User: The target is a DUF5675 domain-containing protein from Gammaproteobacteria, and the binder is a nanobody. What site are we looking at?

Target sequence: MVELERWAYTPVGVFGTLRIGRWSCYTVERPWAGNRPNVSCIPEGVYPLRMRRSGVVTRSTGGEYQEGWEVCDVPGRTFIMLHPANTMDDLEGCIGPGEDIGVVRGKWSVTHSRAAFRELMDQLDERDEWTLDIRPFRVQWP

Starting nanobody: EVQLVESGGGVVQPGGSLRLSCVASRITLSDSNVAWYRQTPGNQRDWLATILANGATLYADSVKGRFTVSRDNAKNTVYLQMNSLRPEDTALYYCRDLKRPYWGQGTLVTVSS

In silico complex, binder last:
């Protein structure tokens, strides 16, 4: 299980923490805009992850990777990838990992996104089945 | 073990102010992105504000202009200054390092006339 907890909803991005067991990183996504393709982050939900070839992964990693994890079965959306990105402007609905939060070109961002992506790829063994659980940062009291 | 301890809650009248404190052990808060949350009865924890390691701040729309988050690195402490408090601000308040899954006991803020 991969968990994404979205903890900030801002006009310049949605920020969260992605967690796989004991490992974690920060994320950036586009603001919610009604699940509109190429504009909005994807809805909250639980989605299968599948490895696939991706041009955006190839370009954003400088060719270090040619495949990445697709977030599948998203209503009304296709080709939603986890890939390096620093700000919402680098995304059209995909999820950009980072080692920290910062400011890039005057916008709130994640930083060291390629390094975080490399670590993320190391966590997700492609022989295993993975799901992504996206939720707001709301935890029921025990 | 890592522990974040919230304090400074209490009973205050509408329009009043409180300053909450978040003190850490075993981690250096100056290197951390720390956020404040609150939980109202029967509900989940809601994000309020974040202070980044570099000192920059983010706020939820519901508290922007009324709440201010700050850090004192010498005391390894993060603060939440709450002004113009309303009855709907009544909640348990928590701080959290955004990279770690720890929750403290929280500090109770009650706003009532």
């Amino acid at each position: 299980m991969v968990e994404l907890e979205r903890w900030a909803y801002t006009p310049v991005g949605v920020f969260g923490t992605l967690r796989i067991g004991r490992w974690s990183c920060y994320t950036v996504e586009r603001p919610w805009a009604g699940n509109r393709p190429n504009v909005s982050c994807i809805p909250e939900g639980v989605y299968p992850l599948r490895m696939r070839r991706s041009g955006v992964v190839t370009r954003s990693t400088g060719g270090e990777y040619q495949e990445g994890w697709e977030v599948c079965d998203v209503p009304g959306r296709t080709f939603i990838m986890l890939h390096p990105a620093n700000t919402m402007d680098d995304l059209e609905g995909c999820i950009g990992p980072g080692e920290d939060i910062g400011v890039v070109r005057g916008k709130w961002s994640v930083t060291h996104s390629r390094a975080a992506f490399r670590e993320l790829m190391d966590q997700l063994d492609e022989r295993d089945e993975w799901t992504l659980d996206i939720r707001p940062f709301r935890v029921q009291w025990p | 073990e890592v522990q974040l301890v919230e304090s400074g809650g209490g009973v205050v009248q509408p329009g009043g102010s409180l300053r909450l404190s978040c003190v850490a052990s075993r981690i250096t808060l100056s290197d951390s992105n720390v956020a404040w949350y609150r939980q109202t009865p029967g509900n989940q924890r809601d994000w309020l504000a974040t202070i980044l390691a570099n000192g920059a701040t983010l706020y939820a729309d519901s508290v922007k202009g009324r709440f201010t988050v700050s850090r004192d690195n010498a005391k390894n402490t993060v603060y939440l200054q709450m002004n113009s408090l309303r009855p709907e601000d009544t909640a348990l308040y928590y701080c959290r390092d955004l990279k770690r899954p720890y929750w403290g006991q929280g500090t109770l803020v009650t706003v009532s006339s």

Expert: The site spans several target strands, which carry aromatic residues such as W7, Y26 and W108 and charged ones such as E5, R19 and D100, plus the terminal loop from F137 to P142. Numbering is sequential along each chain, with no antibody scheme. All structures and outcomes here come from computer prediction rather than laboratory measurement.

User: What does L58M do in the nanobody's CDR2?

Expert: It is predicted to be advantageous, and this mutant becomes the reference, the design on which changes are made and judged. The starting nanobody has no reliable placement on the target, whereas M58 rests against target W108. Flexible methionine may fit the ring better than branched leucine, though there are no earlier contacts to compare.

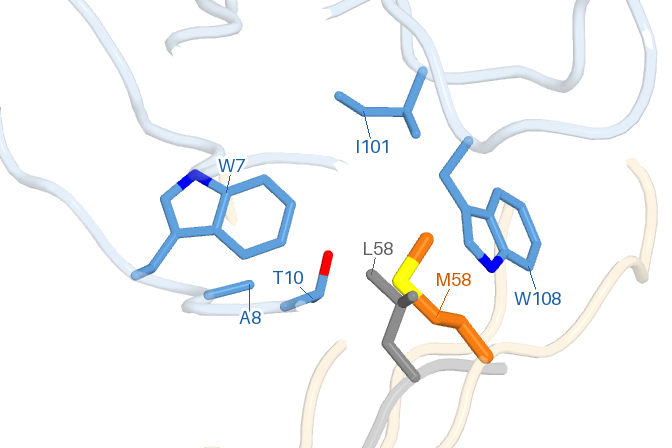
L58M near target W7, I101 and W108, with the old side chain gray, the new one orange and target residues blue. Each close-up shows one of several predicted models, with close polar atoms joined by dashes; the text goes by what most predictions agree on, which may be fewer bonds.

User: What about K99L in CDR3?

Expert: This change is predicted to be tolerated, with no real gain, so the reference keeps K99. Lysine lies against target S24, C25 and Y26 and makes a backbone hydrogen bond to R19. Leucine retains only C25 and Y26, while binder W103 gains contact with target V139, so the differences may cancel.

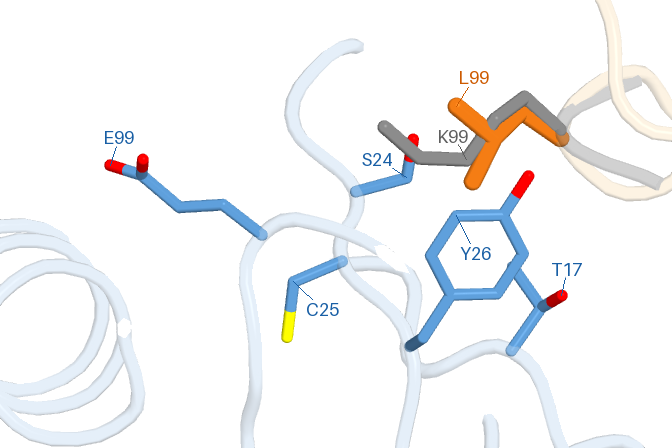
K99L with target S24, C25 and Y26.

User: And R96G, in the same loop?

Expert: It is predicted to be tolerated, leaving the reference as it is. R96 forms a salt bridge with target E5 but also sits near the positive R19. Glycine makes no lasting contact, perhaps giving up an attraction and a repulsion together.

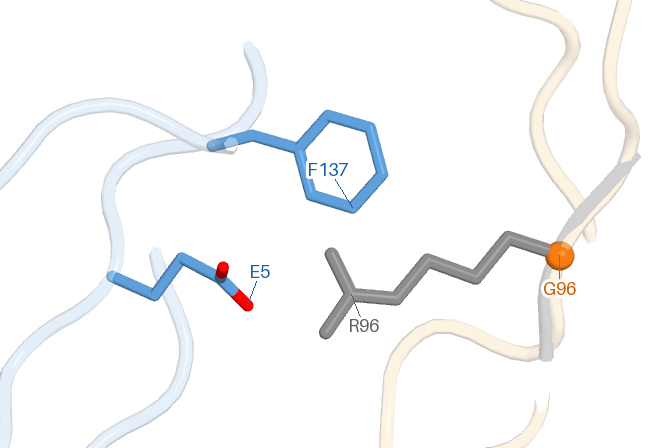
R96G with target E5 and F137.

User: How does A53K in CDR2 fare?

Expert: The prediction is advantageous, and K53 joins the reference. Alanine has no stable contact with the target, while the longer, positive lysine reaches target D100 and forms a salt bridge. That charge pairing is the likely source of the gain.

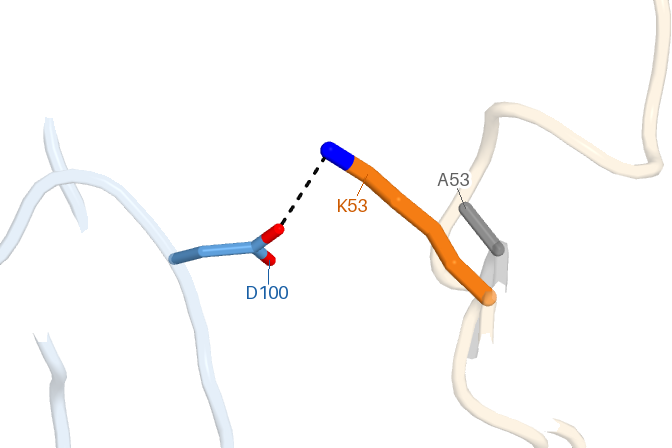
A53K with target D100.

User: What happens with Y59W in CDR2 and K99L together?

Expert: The pair is predicted to be advantageous, and both are carried forward. Neither tyrosine nor tryptophan at 59 engages the target steadily. L99 preserves lysine's contacts with target R19, S24 and Y26, adding packing against C25 and a backbone hydrogen bond to S24. Elsewhere, binder M58 gains target F15, and binder W103 loses target F137. K99L alone was neutral on an earlier reference and Y59W has no separate mutant, so neither can take the credit.

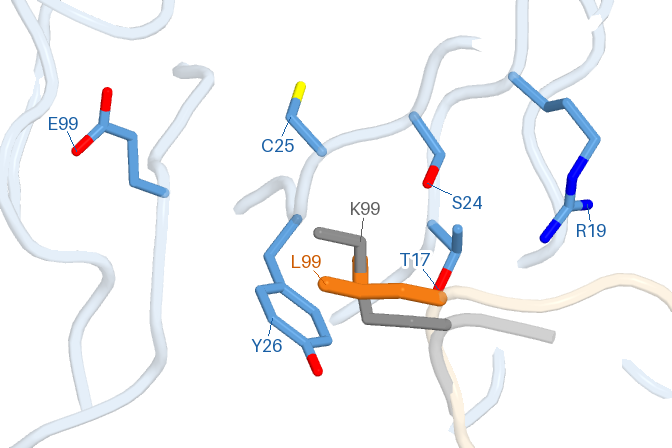
K99L with target R19, S24, C25 and Y26.

User: What about N33R in CDR1 combined with L99H?

Expert: This mutant is predicted to be severely damaging and is set aside. In the reference, N33 hydrogen-bonds to target Y26 and D100, and L99 lies along target S24 to Y26. With both replaced, no dependable binding arrangement emerges, and either change could be responsible.

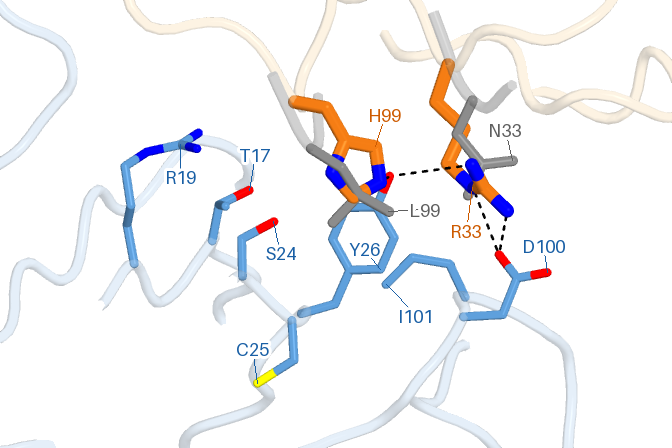
N33R and L99H with target S24, C25, Y26 and D100.

User: And L98N in CDR3?

Expert: It is predicted to be strongly advantageous, giving a new reference. Leucine touches target W7 and Y26 and makes a backbone hydrogen bond to T17. Asparagine lets go of Y26, keeps the others and adds a backbone hydrogen bond to R19. Packing also disappears between binder N33 and target Y26, and between binder T50 and M58 and target W7. A better backbone fit along the target strand may outweigh those losses.

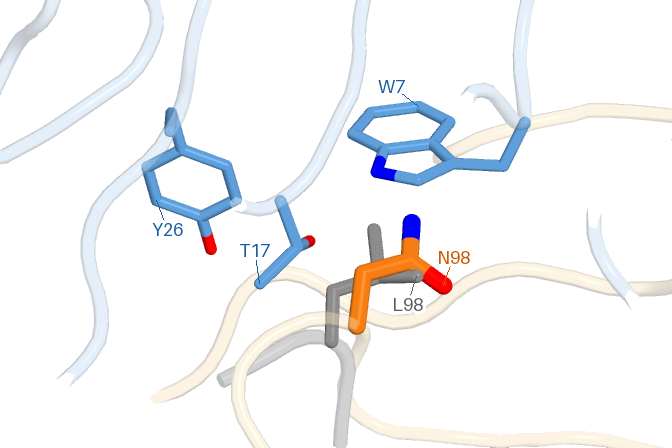
L98N with target W7, T17 and Y26.

User: What does P101N do, further along CDR3?

Expert: The change is predicted to be damaging, so proline stays. P101 only grazes target R19. Asparagine makes fuller contact with it, and binder R96 gains target F137. These added contacts do not explain the decline; proline may help by constraining the loop.

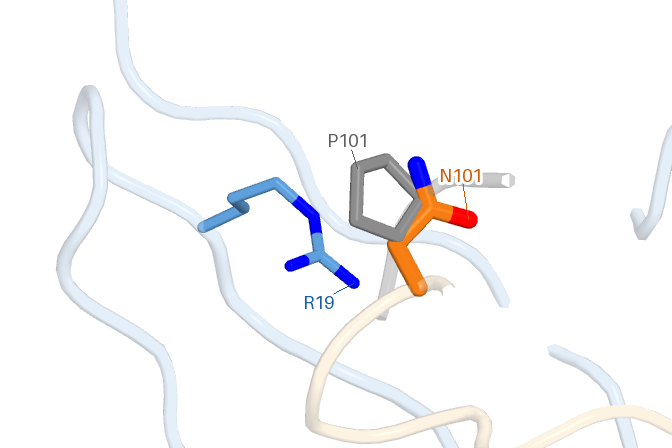
P101N with target R19.

User: How about R96I?

Expert: Isoleucine here is predicted to be highly damaging and is not kept. The salt bridge to target E5 gives way to packing against F137, and binder W47 loses target T10. Since glycine was tolerated earlier, the missing bridge alone is a weak explanation. The branched side chain may fit poorly, or the present reference may depend more on arginine.

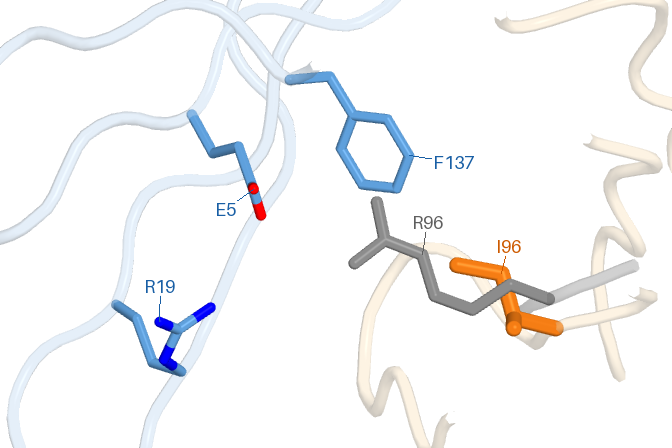
R96I with target E5, R19 and F137.

User: What comes of N33Y?

Expert: It is predicted to be severely damaging, and the reference stands. N33 hydrogen-bonds to target Y26 and D100, whereas the mutant cannot be placed with confidence. Tyrosine is plausibly too large for this polar spot, which would also fit the earlier mutant containing R33.

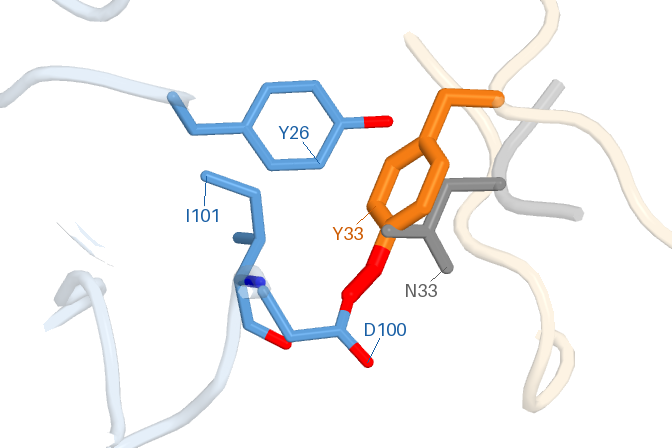
N33Y with target Y26, D100 and I101.

User: And L52E in CDR2?

Expert: This is predicted to be very damaging, so L52 remains. Leucine sits against target I101 and W108, and with glutamate the complex has no reliable pose. A charge is probably costly against these hydrophobic side chains.

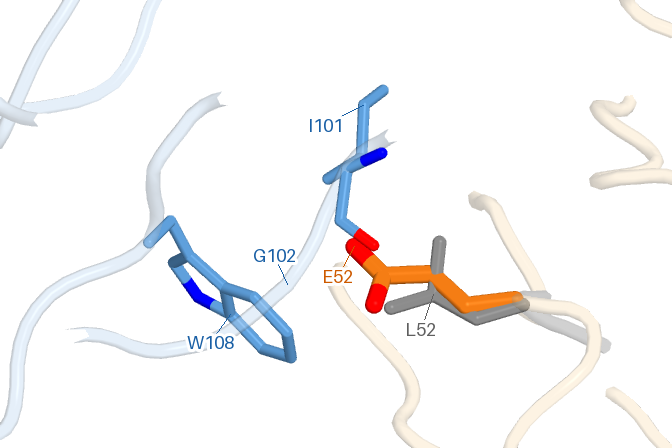
L52E laid onto the reference pose, with target I101, G102 and W108.

User: What about L52H?

Expert: Histidine is predicted to be tolerated, though it does not displace the reference. It gives up target W108 but stays against I101, touches D100, and hydrogen-bonds to D100 and the I101 backbone. These polar interactions seem to compensate for the lost packing.

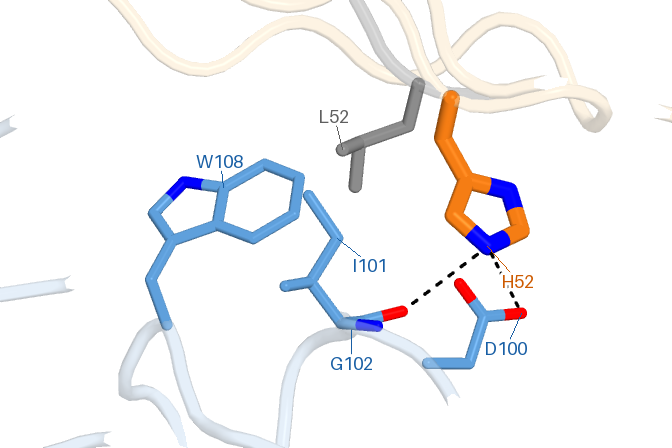
L52H with target D100, I101 and W108.

User: And L52K?

Expert: The mutant is predicted to be highly damaging and is dropped. Where leucine meets target I101 and W108, lysine yields no trustworthy placement. Both charge signs fare badly while largely neutral histidine is accepted, suggesting that this patch disfavors charge itself.

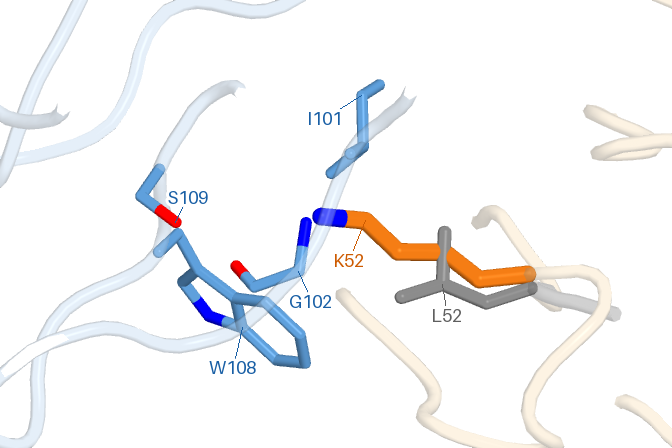
L52K laid onto the reference pose, with target I101, G102 and W108.

User: How does P101G fare?

Expert: It is predicted to be damaging, and the reference is unchanged. Glycine, like proline, merely brushes target R19, but binder Q39 loses contact with target W141. Both glycine and asparagine loosen the backbone, which supports the idea that proline holds CDR3 in a useful shape.

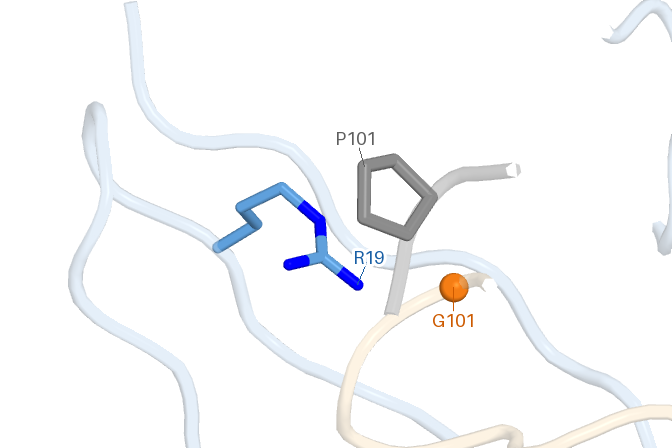
P101G with target R19.

User: What does N98F do?

Expert: Phenylalanine is predicted to be strongly damaging, so N98 is retained. It keeps the contact with target W7 and the backbone hydrogen bond to T17, and adds packing against F137, but the backbone bond to R19 disappears. Leucine lacks that bond too, so it may matter more than extra hydrophobic contact.

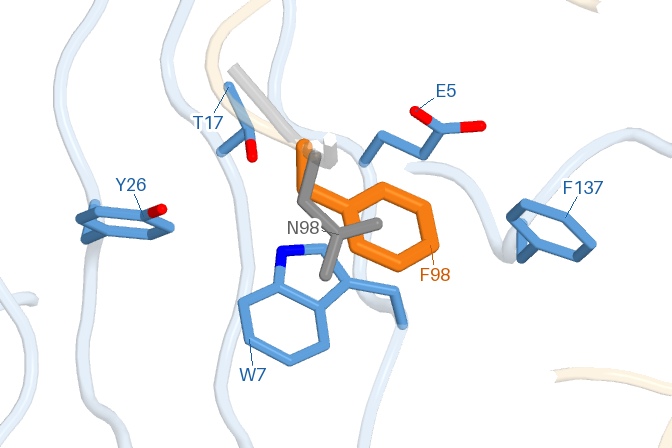
N98F with target W7, T17 and F137.

User: What about L99T?

Expert: This change is predicted to be severely damaging and is not adopted. L99 lies along target S24, C25 and Y26, with a backbone hydrogen bond to S24. Threonine only skims target E5, and the nanobody shifts. Binder N33 loses its hydrogen bonds to target Y26 and D100, while target W7 loses binder Y37 and meets binder N33, T50 and L52. Leucine thus appears to help set the whole pose.

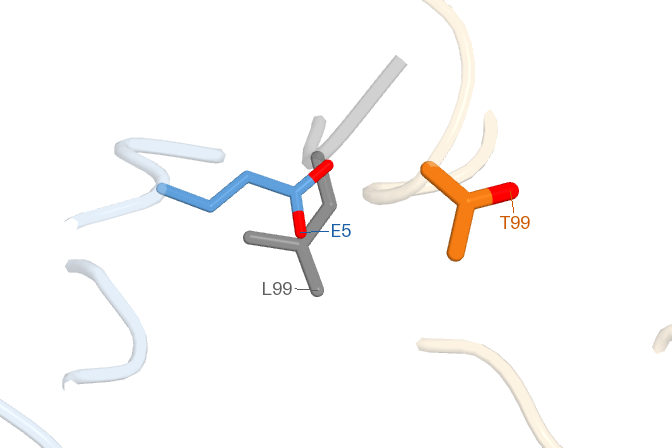
L99T with target E5, the old binder laid onto the new pose.

User: And L99V?

Expert: Valine is predicted to be very damaging, so leucine stays. No convincing pose remains to compare with leucine's hold on target S24 to Y26. Hydrophobicity alone seems insufficient: valine and threonine are short and branch next to the backbone, whereas leucine and the earlier lysine reach further.

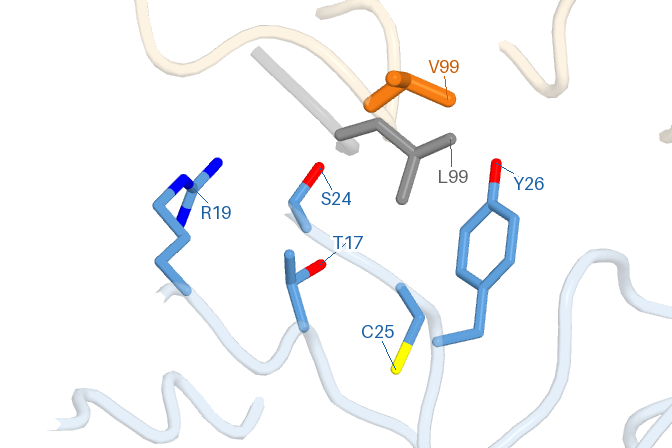
L99V laid onto the reference pose, with target S24, C25 and Y26.

User: What happens with M58L and N98L together?

Expert: Restoring these starting residues is predicted to be highly damaging, and neither is kept. L58 holds target W108 but loses F15. L98 regains target Y26 but lacks the backbone hydrogen bond to R19, and binder W47 loses target T10. The earlier single change at 98 suggests that position could explain much of the drop, leaving the share of M58L uncertain.

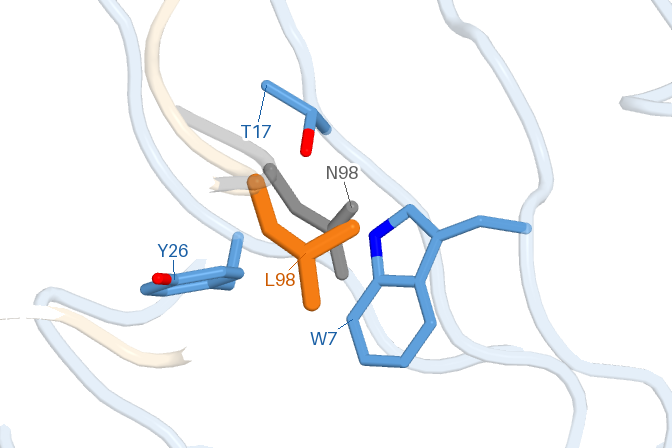
N98L with target W7, T17 and Y26.

User: Which design comes out best overall?

Expert: The reference carrying L58M, A53K, Y59W, K99L and L98N. It is predicted to bind far better than the start, with a confidently modelled interface.

Final nanobody: EVQLVESGGGVVQPGGSLRLSCVASRITLSDSNVAWYRQTPGNQRDWLATILKNGATMWADSVKGRFTVSRDNAKNTVYLQMNSLRPEDTALYYCRDNLRPYWGQGTLVTVSS

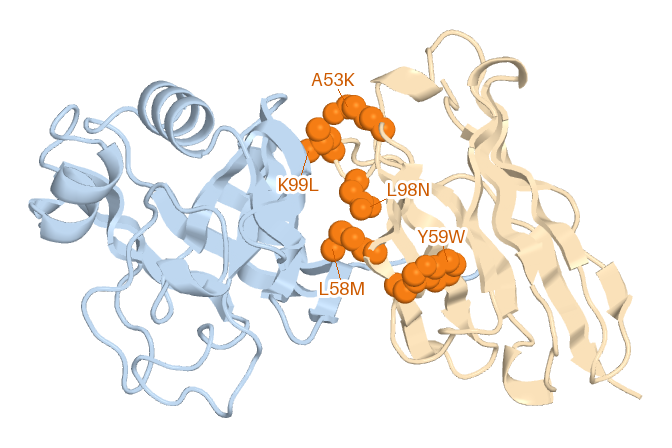
The whole final complex, with the target pale blue, the binder pale orange and side chains that differ from the start as orange spheres.

User: So what does this target want from a binder?

Expert: The predictions favor a CDR3 that makes backbone hydrogen bonds to target T17, R19 and S24. That goes with asparagine at binder position 98, a side chain with leucine's reach at 99 and proline at 101. In CDR1, they favor the small, polar N33 against target Y26 and D100. In CDR2, they favor a positive K53 for target D100, methionine at 58 for target F15 and W108, and leucine or histidine at 52 beside target I101.

The framework also carries much of the modelled interface, although no mutant probes it. Binder Y37 and W47 cover target W7, while binder Q39, R45, L92, Y94 and W103 meet the target's terminal loop.

The predictions argue against a charge at 52, a bulky residue at 33, large hydrophobic side chains at 98, short branched ones at 99, isoleucine at 96 and a more flexible backbone at 101.